Researcher: What is the target, and how does the starting design sit on it?

Modeller: The target is HypA, a hydrogenase nickel incorporation protein from the Terrabacteria group: MHEAGLARDLISKAEDLAIADGARRVTAVTVRIGALANVTGEHLREHFAEEAKGTLAEGAVVEVVQGPDGEGALSDPYSMDLLLVGIEVEEGG

The binder is a nanobody, numbered sequentially along its chain, and starts as: QVQLVESGGGSVQAGGSLRLSCAASGRTSSVKTMAWFRQAPGKERENVAVINGLGGLTYYAESVKGRFTISRDNAKNTVYLQMNSLKPEDTAVYYCAASRRHILGPYGLSKYDYWGQGTQVTVSS

The predicted pose of the binder on its target:
Amino acid sequence: MHEAGLARDLISKAEDLAIADGARRVTAVTVRIGALANVTGEHLREHFAEEAKGTLAEGAVVEVVQGPDGEGALSDPYSMDLLLVGIEVEEGG
Amino acid sequence: QVQLVESGGGSVQAGGSLRLSCAASGRTSSVKTMAWFRQAPGKERENVAVINGLGGLTYYAESVKGRFTISRDNAKNTVYLQMNSLKPEDTAVYYCAASRRHILGPYGLSKYDYWGQGTQVTVSS
Repeated sequence: MHEAGLARDLISKAEDLAIADGARRVTAVTVRIGALANVTGEHLREHFAEEAKGTLAEGAVVEVVQGPDGEGALSDPYSMDLLLVGIEVEEGG
Repeated sequence: QVQLVESGGGSVQAGGSLRLSCAASGRTSSVKTMAWFRQAPGKERENVAVINGLGGLTYYAESVKGRFTISRDNAKNTVYLQMNSLKPEDTAVYYCAASRRHILGPYGLSKYDYWGQGTQVTVSS
């Protein structure tokens, strides 16, 4: 499914960053959803939770930030995108 | 825990250059991201540039791309902002900020744990 693929891409990016940091796991991700991306936060959270099983991001909280809507969406260069804009990690031993 | 001290601000004519420094001290090993913000009179504080410790990933506000460069000297725990081709609209108080989170793009003030006192940059026409 399209949303499952988007969730896997976000997880892969988050894992790469966590590994580079020497972290034990990803505890949260922050995703900015463009107003024209046609993805709801609820659907993203659902697919993320399922796809994260067995990964470093299992159980991570998905924080959603909405991009501008209305005329603001027309001015937003990322209005059709999902952007990973932050992660929180648990430090490794 | 972490203290941030900015320096290098001042006055310059349009087209000129300035280099800001932000020295970090204290428990700096916990810092994952450093950034520069600015606030002009009557405006909201805005992100200018971000540098993440993971491979030196950087982000710039669209208004400063190609003119400003953020860099980091890990040995000195210092972050720099090289500001070239300065314009009057760059006039602001510039703040250094640091976060224990990995921040990868435009992100609100609430995700930054530590702040410097600010340094004034004034660009006259």

Its CDR3 lies along a target strand, with His102 and Leu104 forming backbone hydrogen bonds to the target's Ile87 and Val85. Nearby, CDR2's Leu54 rests on the target's helical Leu17 and Asp21. The binder's Lys32 forms salt bridges with Asp21 and Glu91, Arg101 with Glu63 and Glu88, and Lys111 with Glu63.

All structures and effects here are computed, not measured, by comparing predicted interfaces. Each mutant is made from, and judged against, the best design so far, called the template.

Researcher: What does the mutation G105R in the binder's CDR3 do?

Modeller: Predicted affinity is essentially unchanged. Gly105 only grazes the target's Val85, whereas arginine lies against Tyr78, Leu83 and Val85. There is room for a long side chain, but the added contact brings no evident benefit, so glycine stays.

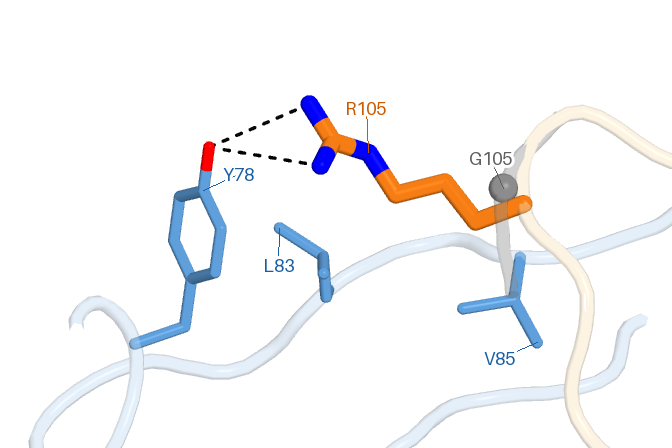
G105R beside the target's Tyr78, Leu83 and Val85, with the old side chain gray, the new one orange and target residues blue. Dashes in these pictures mark polar contacts in a single prediction; the description keeps to bonds found in a majority of the models.

Researcher: And K111L, further along CDR3?

Modeller: It is predicted to strengthen binding. Lysine's salt bridge with the target's Glu63 gives way to leucine packing against Thr30 and Val85, while the binder's Arg101 loses its hydrogen bond to Thr30. Covering this strand surface with a nonpolar group is probably worth more than an exposed ion pair. This mutant becomes the template.

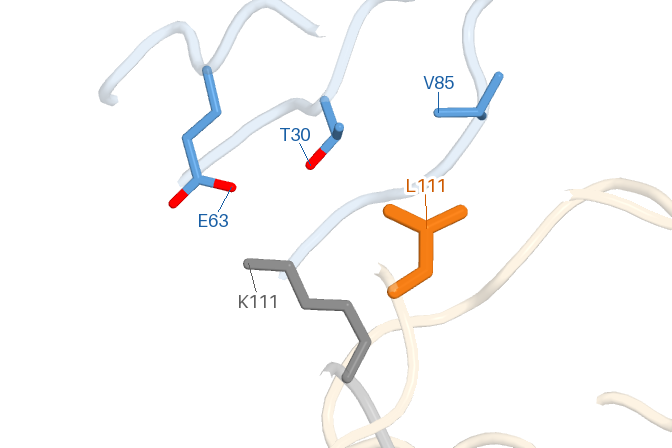
K111L with the target's Thr30, Glu63 and Val85.

Researcher: What about two aromatics in CDR3, L104F and L111Y?

Modeller: The mutant ranks lower. In the template, Leu104 nestles against the target's Leu17, Leu84 and Val85, and Leu111 against Thr30 and Val85. The mutant has no reliable predicted placement, so I cannot say which ring is at fault. Both leucines remain.

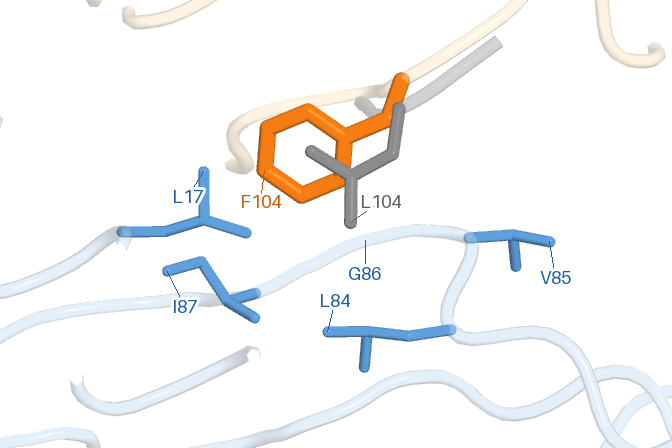
L104F with the target's Leu17 and Leu84 through Ile87.

Researcher: How does L54F in CDR2 fare with R101G in CDR3?

Modeller: Predicted affinity is far lower, and the template stands. Leu54 sits on the target's Leu17, Ala20 and Asp21, while Arg101 pairs with Glu63 and leans on Ile87 and Glu88. Glycine removes that charge and loosens the loop, and phenylalanine may crowd the helix, but the mutant's docking is too uncertain to separate these ideas.

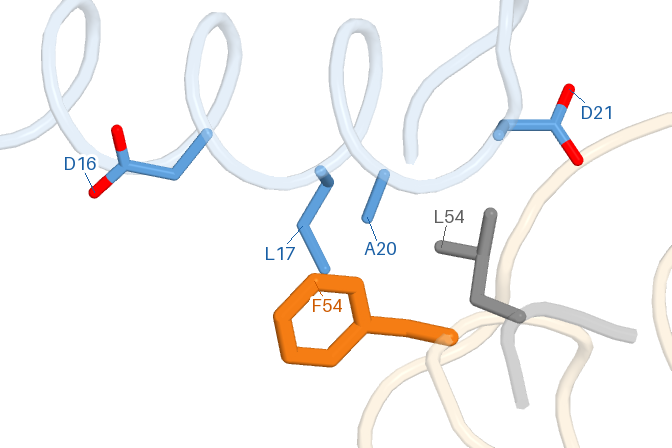
L54F with the target's Asp16, Leu17, Ala20 and Asp21.

Researcher: And L54V with R101D, at the same positions?

Modeller: They are predicted to destabilize the complex severely, with no dependable pose, and neither is kept. Valine has less reach toward the helix, and aspartate would put a negative charge near the target's Glu63 and Glu88. Repulsion is plausible, though the mutations are not separated.

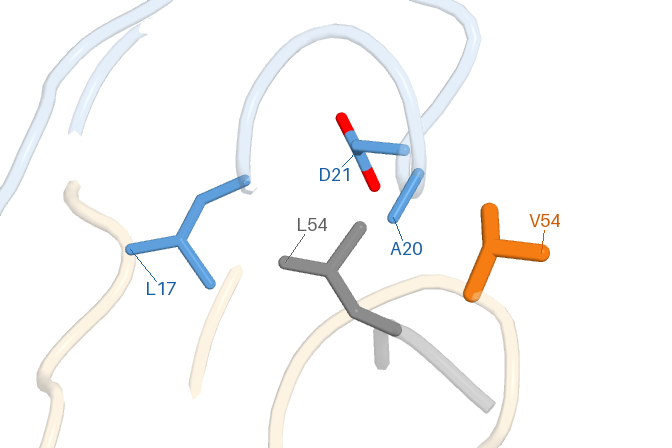
L54V with the target's Leu17, Ala20 and Asp21.

Researcher: What happens with V31I in CDR1 and I103L in CDR3?

Modeller: The mutant ranks about level with the template, which stays. Position 31 makes no lasting target contact either way, and position 103 just brushes the target's Val85 and Gly86. These conservative swaps leave the interface much as it was.

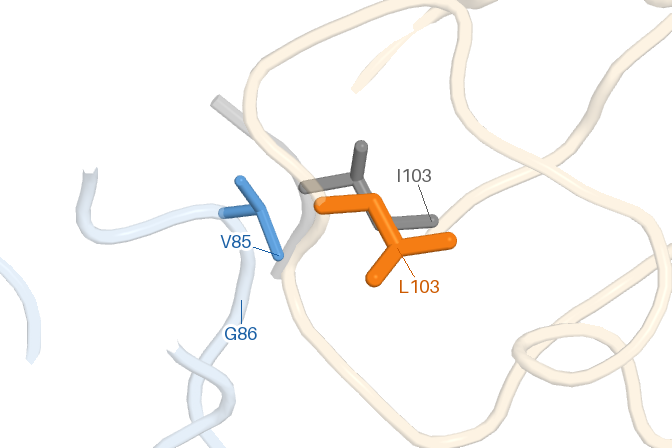
I103L with the target's Val85 and Gly86.

Researcher: What about L104Q with L111Y?

Modeller: This pair is predicted to impair binding greatly and is dropped. No trustworthy pose emerges. Glutamine would bring a polar amide to the greasy patch at the target's Leu17, Leu84 and Val85. The loss exceeds that of L104F with the same Tyr111, suggesting that position 104 prefers a nonpolar side chain.

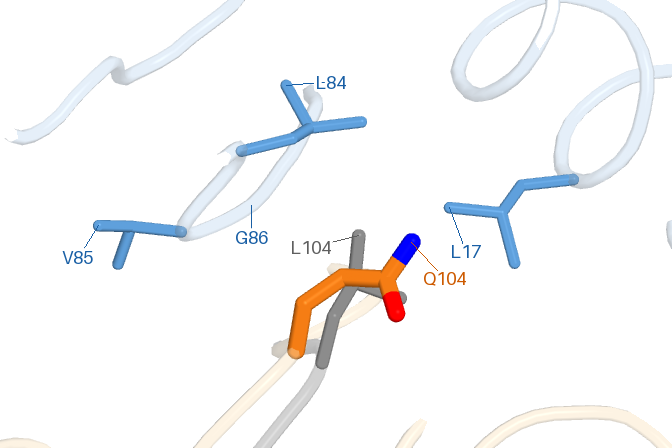
L104Q with the target's Leu17, Leu84, Val85 and Gly86.

Researcher: Suppose the arginine changes places, through R101F and L111R?

Modeller: Predicted affinity is lower. Phe101 touches the target's Glu88 but cannot keep the salt bridge to Glu63. Arg111 pairs with both glutamates in place of leucine's packing on Thr30 and Val85. The binder shifts, bringing its His102 onto Leu17 and its Tyr107 onto Thr30. Supplying the charge from another position apparently does not repay the losses, so the template holds.

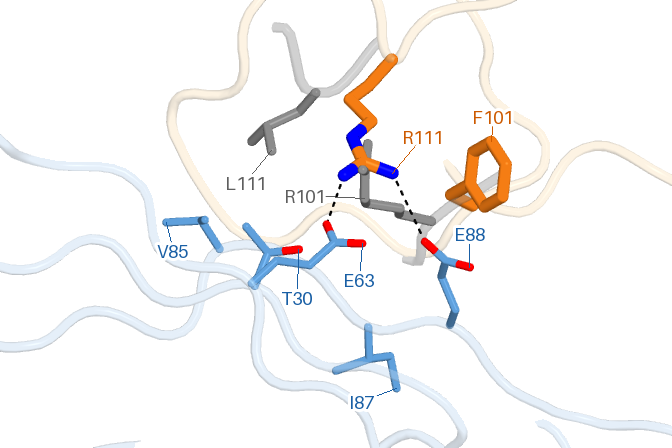
R101F and L111R with the target's Thr30, Glu63, Val85, Ile87 and Glu88.

Researcher: How about I103V together with L104F?

Modeller: The pair is predicted to stabilize the complex and becomes the template. Val103, like isoleucine, merely skims the target's Val85 and Gly86. Phe104 retains the backbone hydrogen bond to Val85 and the packing on Leu17 and Val85, and exchanges Leu84 for Gly86 and Ile87. A flat ring may suit the space over glycine, which has no side chain, although Val103 could contribute too. This also casts suspicion on Tyr111 in the earlier L104F mutant.

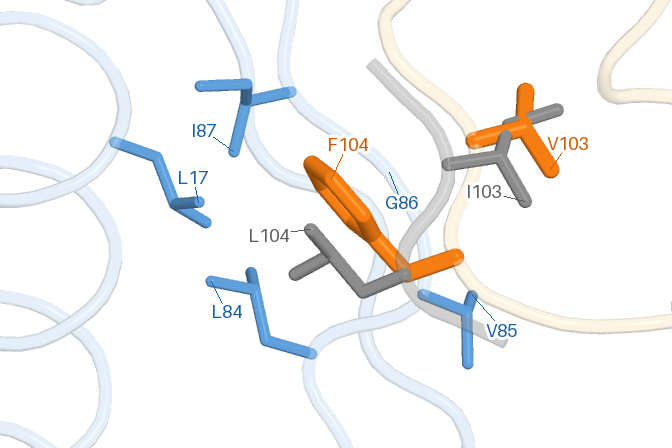
L104F and I103V with the target's Leu17 and Leu84 through Ile87.

Researcher: What does L54N do alone?

Modeller: It is predicted to weaken binding. Leucine covers the target's Leu17, Ala20 and Asp21, whereas asparagine holds no consistent contact. The polar amide seems a poor substitute on this partly nonpolar helix face. Leu54 stays.

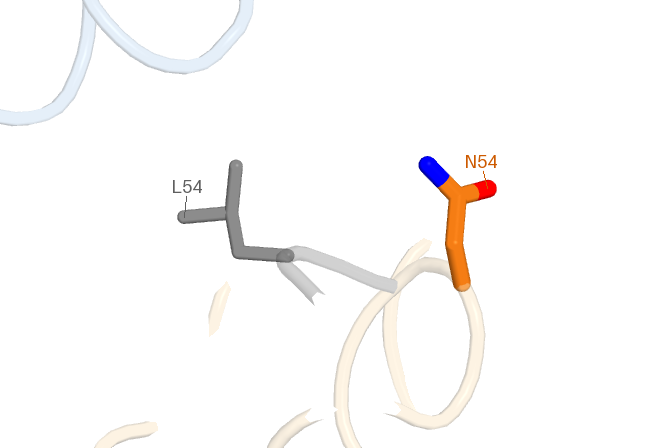
L54N, with the old binder laid onto the new pose and no target residue near enough to draw.

Researcher: And H102F in CDR3?

Modeller: Predicted affinity hardly moves. Phenylalanine keeps histidine's packing on the target's Asp21 and Ile87 and the backbone bond to Ile87, but loses the hydrogen bond to Asp21. That bond therefore looks dispensable, or is offset by a more hydrophobic ring. The template keeps histidine.

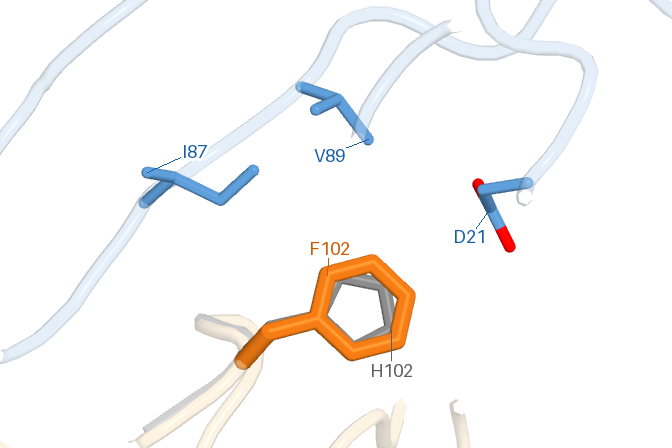
H102F with the target's Asp21, Ile87 and Val89.

Researcher: What about F104N with L111I?

Modeller: The mutant ranks far lower and is set aside. In the template, Phe104 spans the target's Leu17 and Val85 through Ile87, and Leu111 rests on Thr30. The mutant cannot be placed with confidence. Replacing a ring with a small amide is the likelier cause, echoing glutamine at 104, but isoleucine's different branching may also matter.

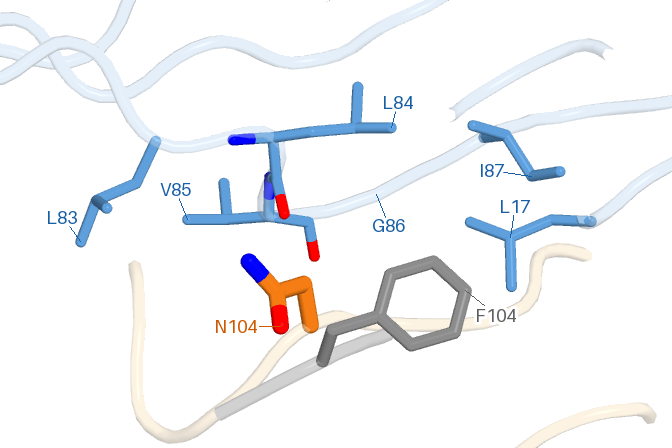
F104N, with the mutant laid onto the template's pose, beside the target's Leu17 and Leu83 through Ile87.

Researcher: What if L57I in CDR2 is combined with H102F?

Modeller: Predicted affinity is much higher, and both mutations enter the template. Phe102 now packs against the target's Leu17, Asp21 and Val89, giving up histidine's hydrogen bond to Asp21 and packing on Ile87, while keeping the backbone bond to Ile87. Elsewhere in the binder, Arg101 regains its hydrogen bond to Thr30, Phe104 reaches Leu84, and Tyr107 leaves Val85 and gains Tyr78.

Since H102F alone is neutral, L57I matters in this combination. Yet neither residue at 57 steadily touches the target, so its contacts do not explain the gain. It might influence how the loops settle.

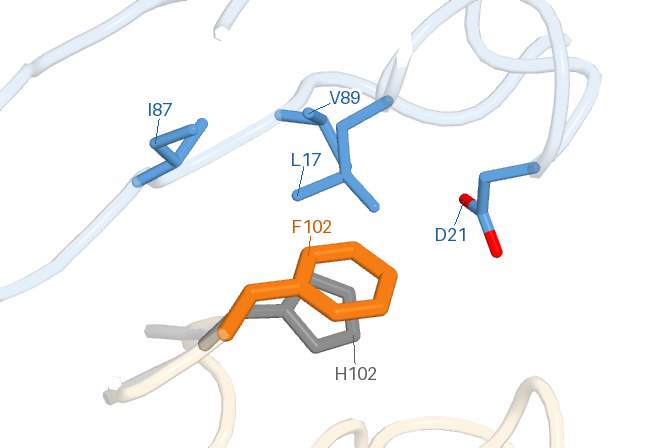
H102F with the target's Leu17, Asp21, Ile87 and Val89.

Researcher: How do V103L and Y107E in CDR3 compare?

Modeller: They are predicted to weaken binding sharply, and neither is retained. Position 103 still only brushes the target. Tyr107 lies against the target's Arg32, Tyr78 and Leu83, whereas glutamate packs only on Val85, forming no salt bridge with Arg32. The binder's Phe102 picks up Ile87, but Phe104 loses it, Leu111 loses Val85, and Arg101 loses its bond to Thr30. Leucine at 103 was tolerated earlier, so removal of the tyrosine ring is the stronger suspect.

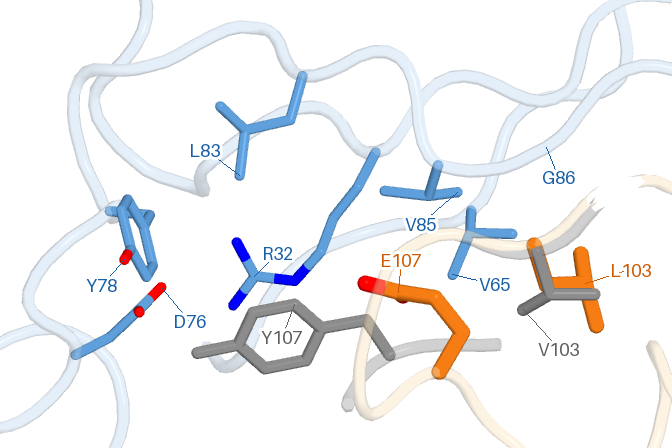
Y107E and V103L with the target's Arg32, Val65, Asp76, Tyr78, Leu83, Val85 and Gly86.

Researcher: And R101M with F104H?

Modeller: The mutant ranks much lower, leaving the template unchanged. Methionine lies along the target's Gly86, Ile87 and Glu88, but lacks arginine's salt bridges to Glu63 and Glu88 and its hydrogen bond to Thr30. His104 preserves the backbone bond to Val85 but none of phenylalanine's packing. Either loss could be costly, and strand pairing alone appears unable to compensate.

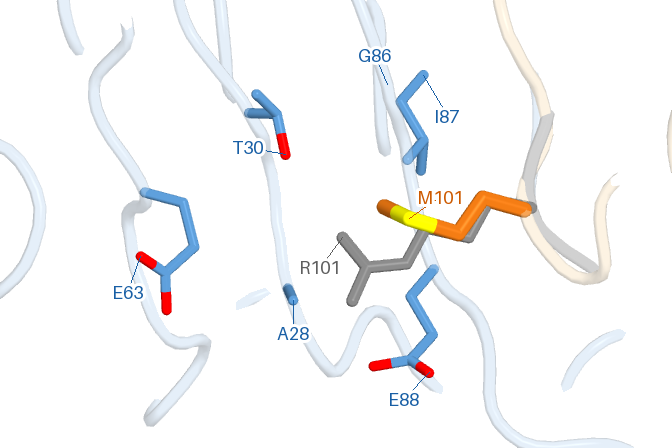
R101M with the target's Ala28, Thr30, Glu63, Gly86, Ile87 and Glu88.

Researcher: What about Y107R with L111Q?

Modeller: That combination is predicted to destabilize the complex greatly, leaving no credible pose, and is not adopted. Arginine would replace a ring lying on the target's Arg32, Tyr78 and Leu83, possibly setting like charges together. Glutamine would put a polar group where leucine covers Thr30 and Val85. Their separate effects are unknown.

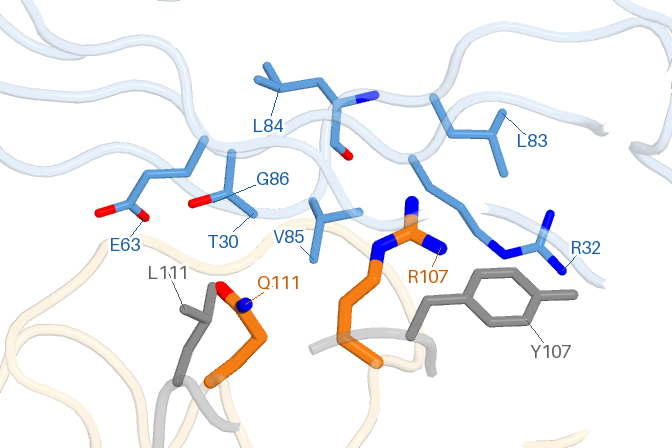
Y107R and L111Q, with the mutant laid onto the template's pose, beside the target's Thr30, Arg32, Glu63 and Leu83 through Gly86.

Researcher: Which design comes out best overall?

Modeller: The one carrying L57I, H102F, I103V, L104F and K111L, with a confidently modelled interface and predicted affinity far above the start: QVQLVESGGGSVQAGGSLRLSCAASGRTSSVKTMAWFRQAPGKERENVAVINGLGGITYYAESVKGRFTISRDNAKNTVYLQMNSLKPEDTAVYYCAASRRFVFGPYGLSLYDYWGQGTQVTVSS

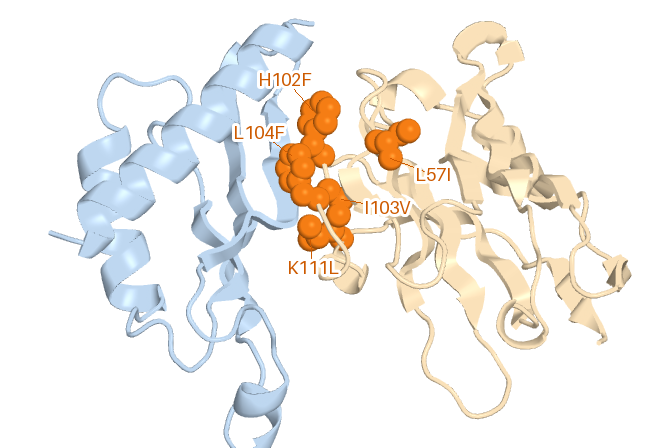
The final complex, with the target pale blue, the binder pale orange and side chains that differ from the start as orange spheres.

Researcher: So what does this target want from a binder?

Modeller: The predictions favor a CDR3 that pairs with the target's backbone at Val85 and Ile87 and covers the surrounding nonpolar surface. On the binder, that means phenylalanine at 104 between Leu17 and the strand, leucine at 111 over Thr30 and Val85, and tyrosine at 107 against Arg32, Tyr78 and Leu83. Phenylalanine at 102, near Leu17 and Val89, is favored when accompanied by Ile57, and Leu54 suits the helix at Ala20.

Positive charges flank this core. Arg101 faces the target's Glu63 and Glu88, and Lys32, never varied, faces Asp21 and Glu91. Binder positions 31, 103 and 105 appear more tolerant.

The predictions disfavor asparagine at 54, polar residues at 104, charges at 107, tyrosine or polar residues at 111, and losing Arg101, though most of those warnings rest on paired mutations.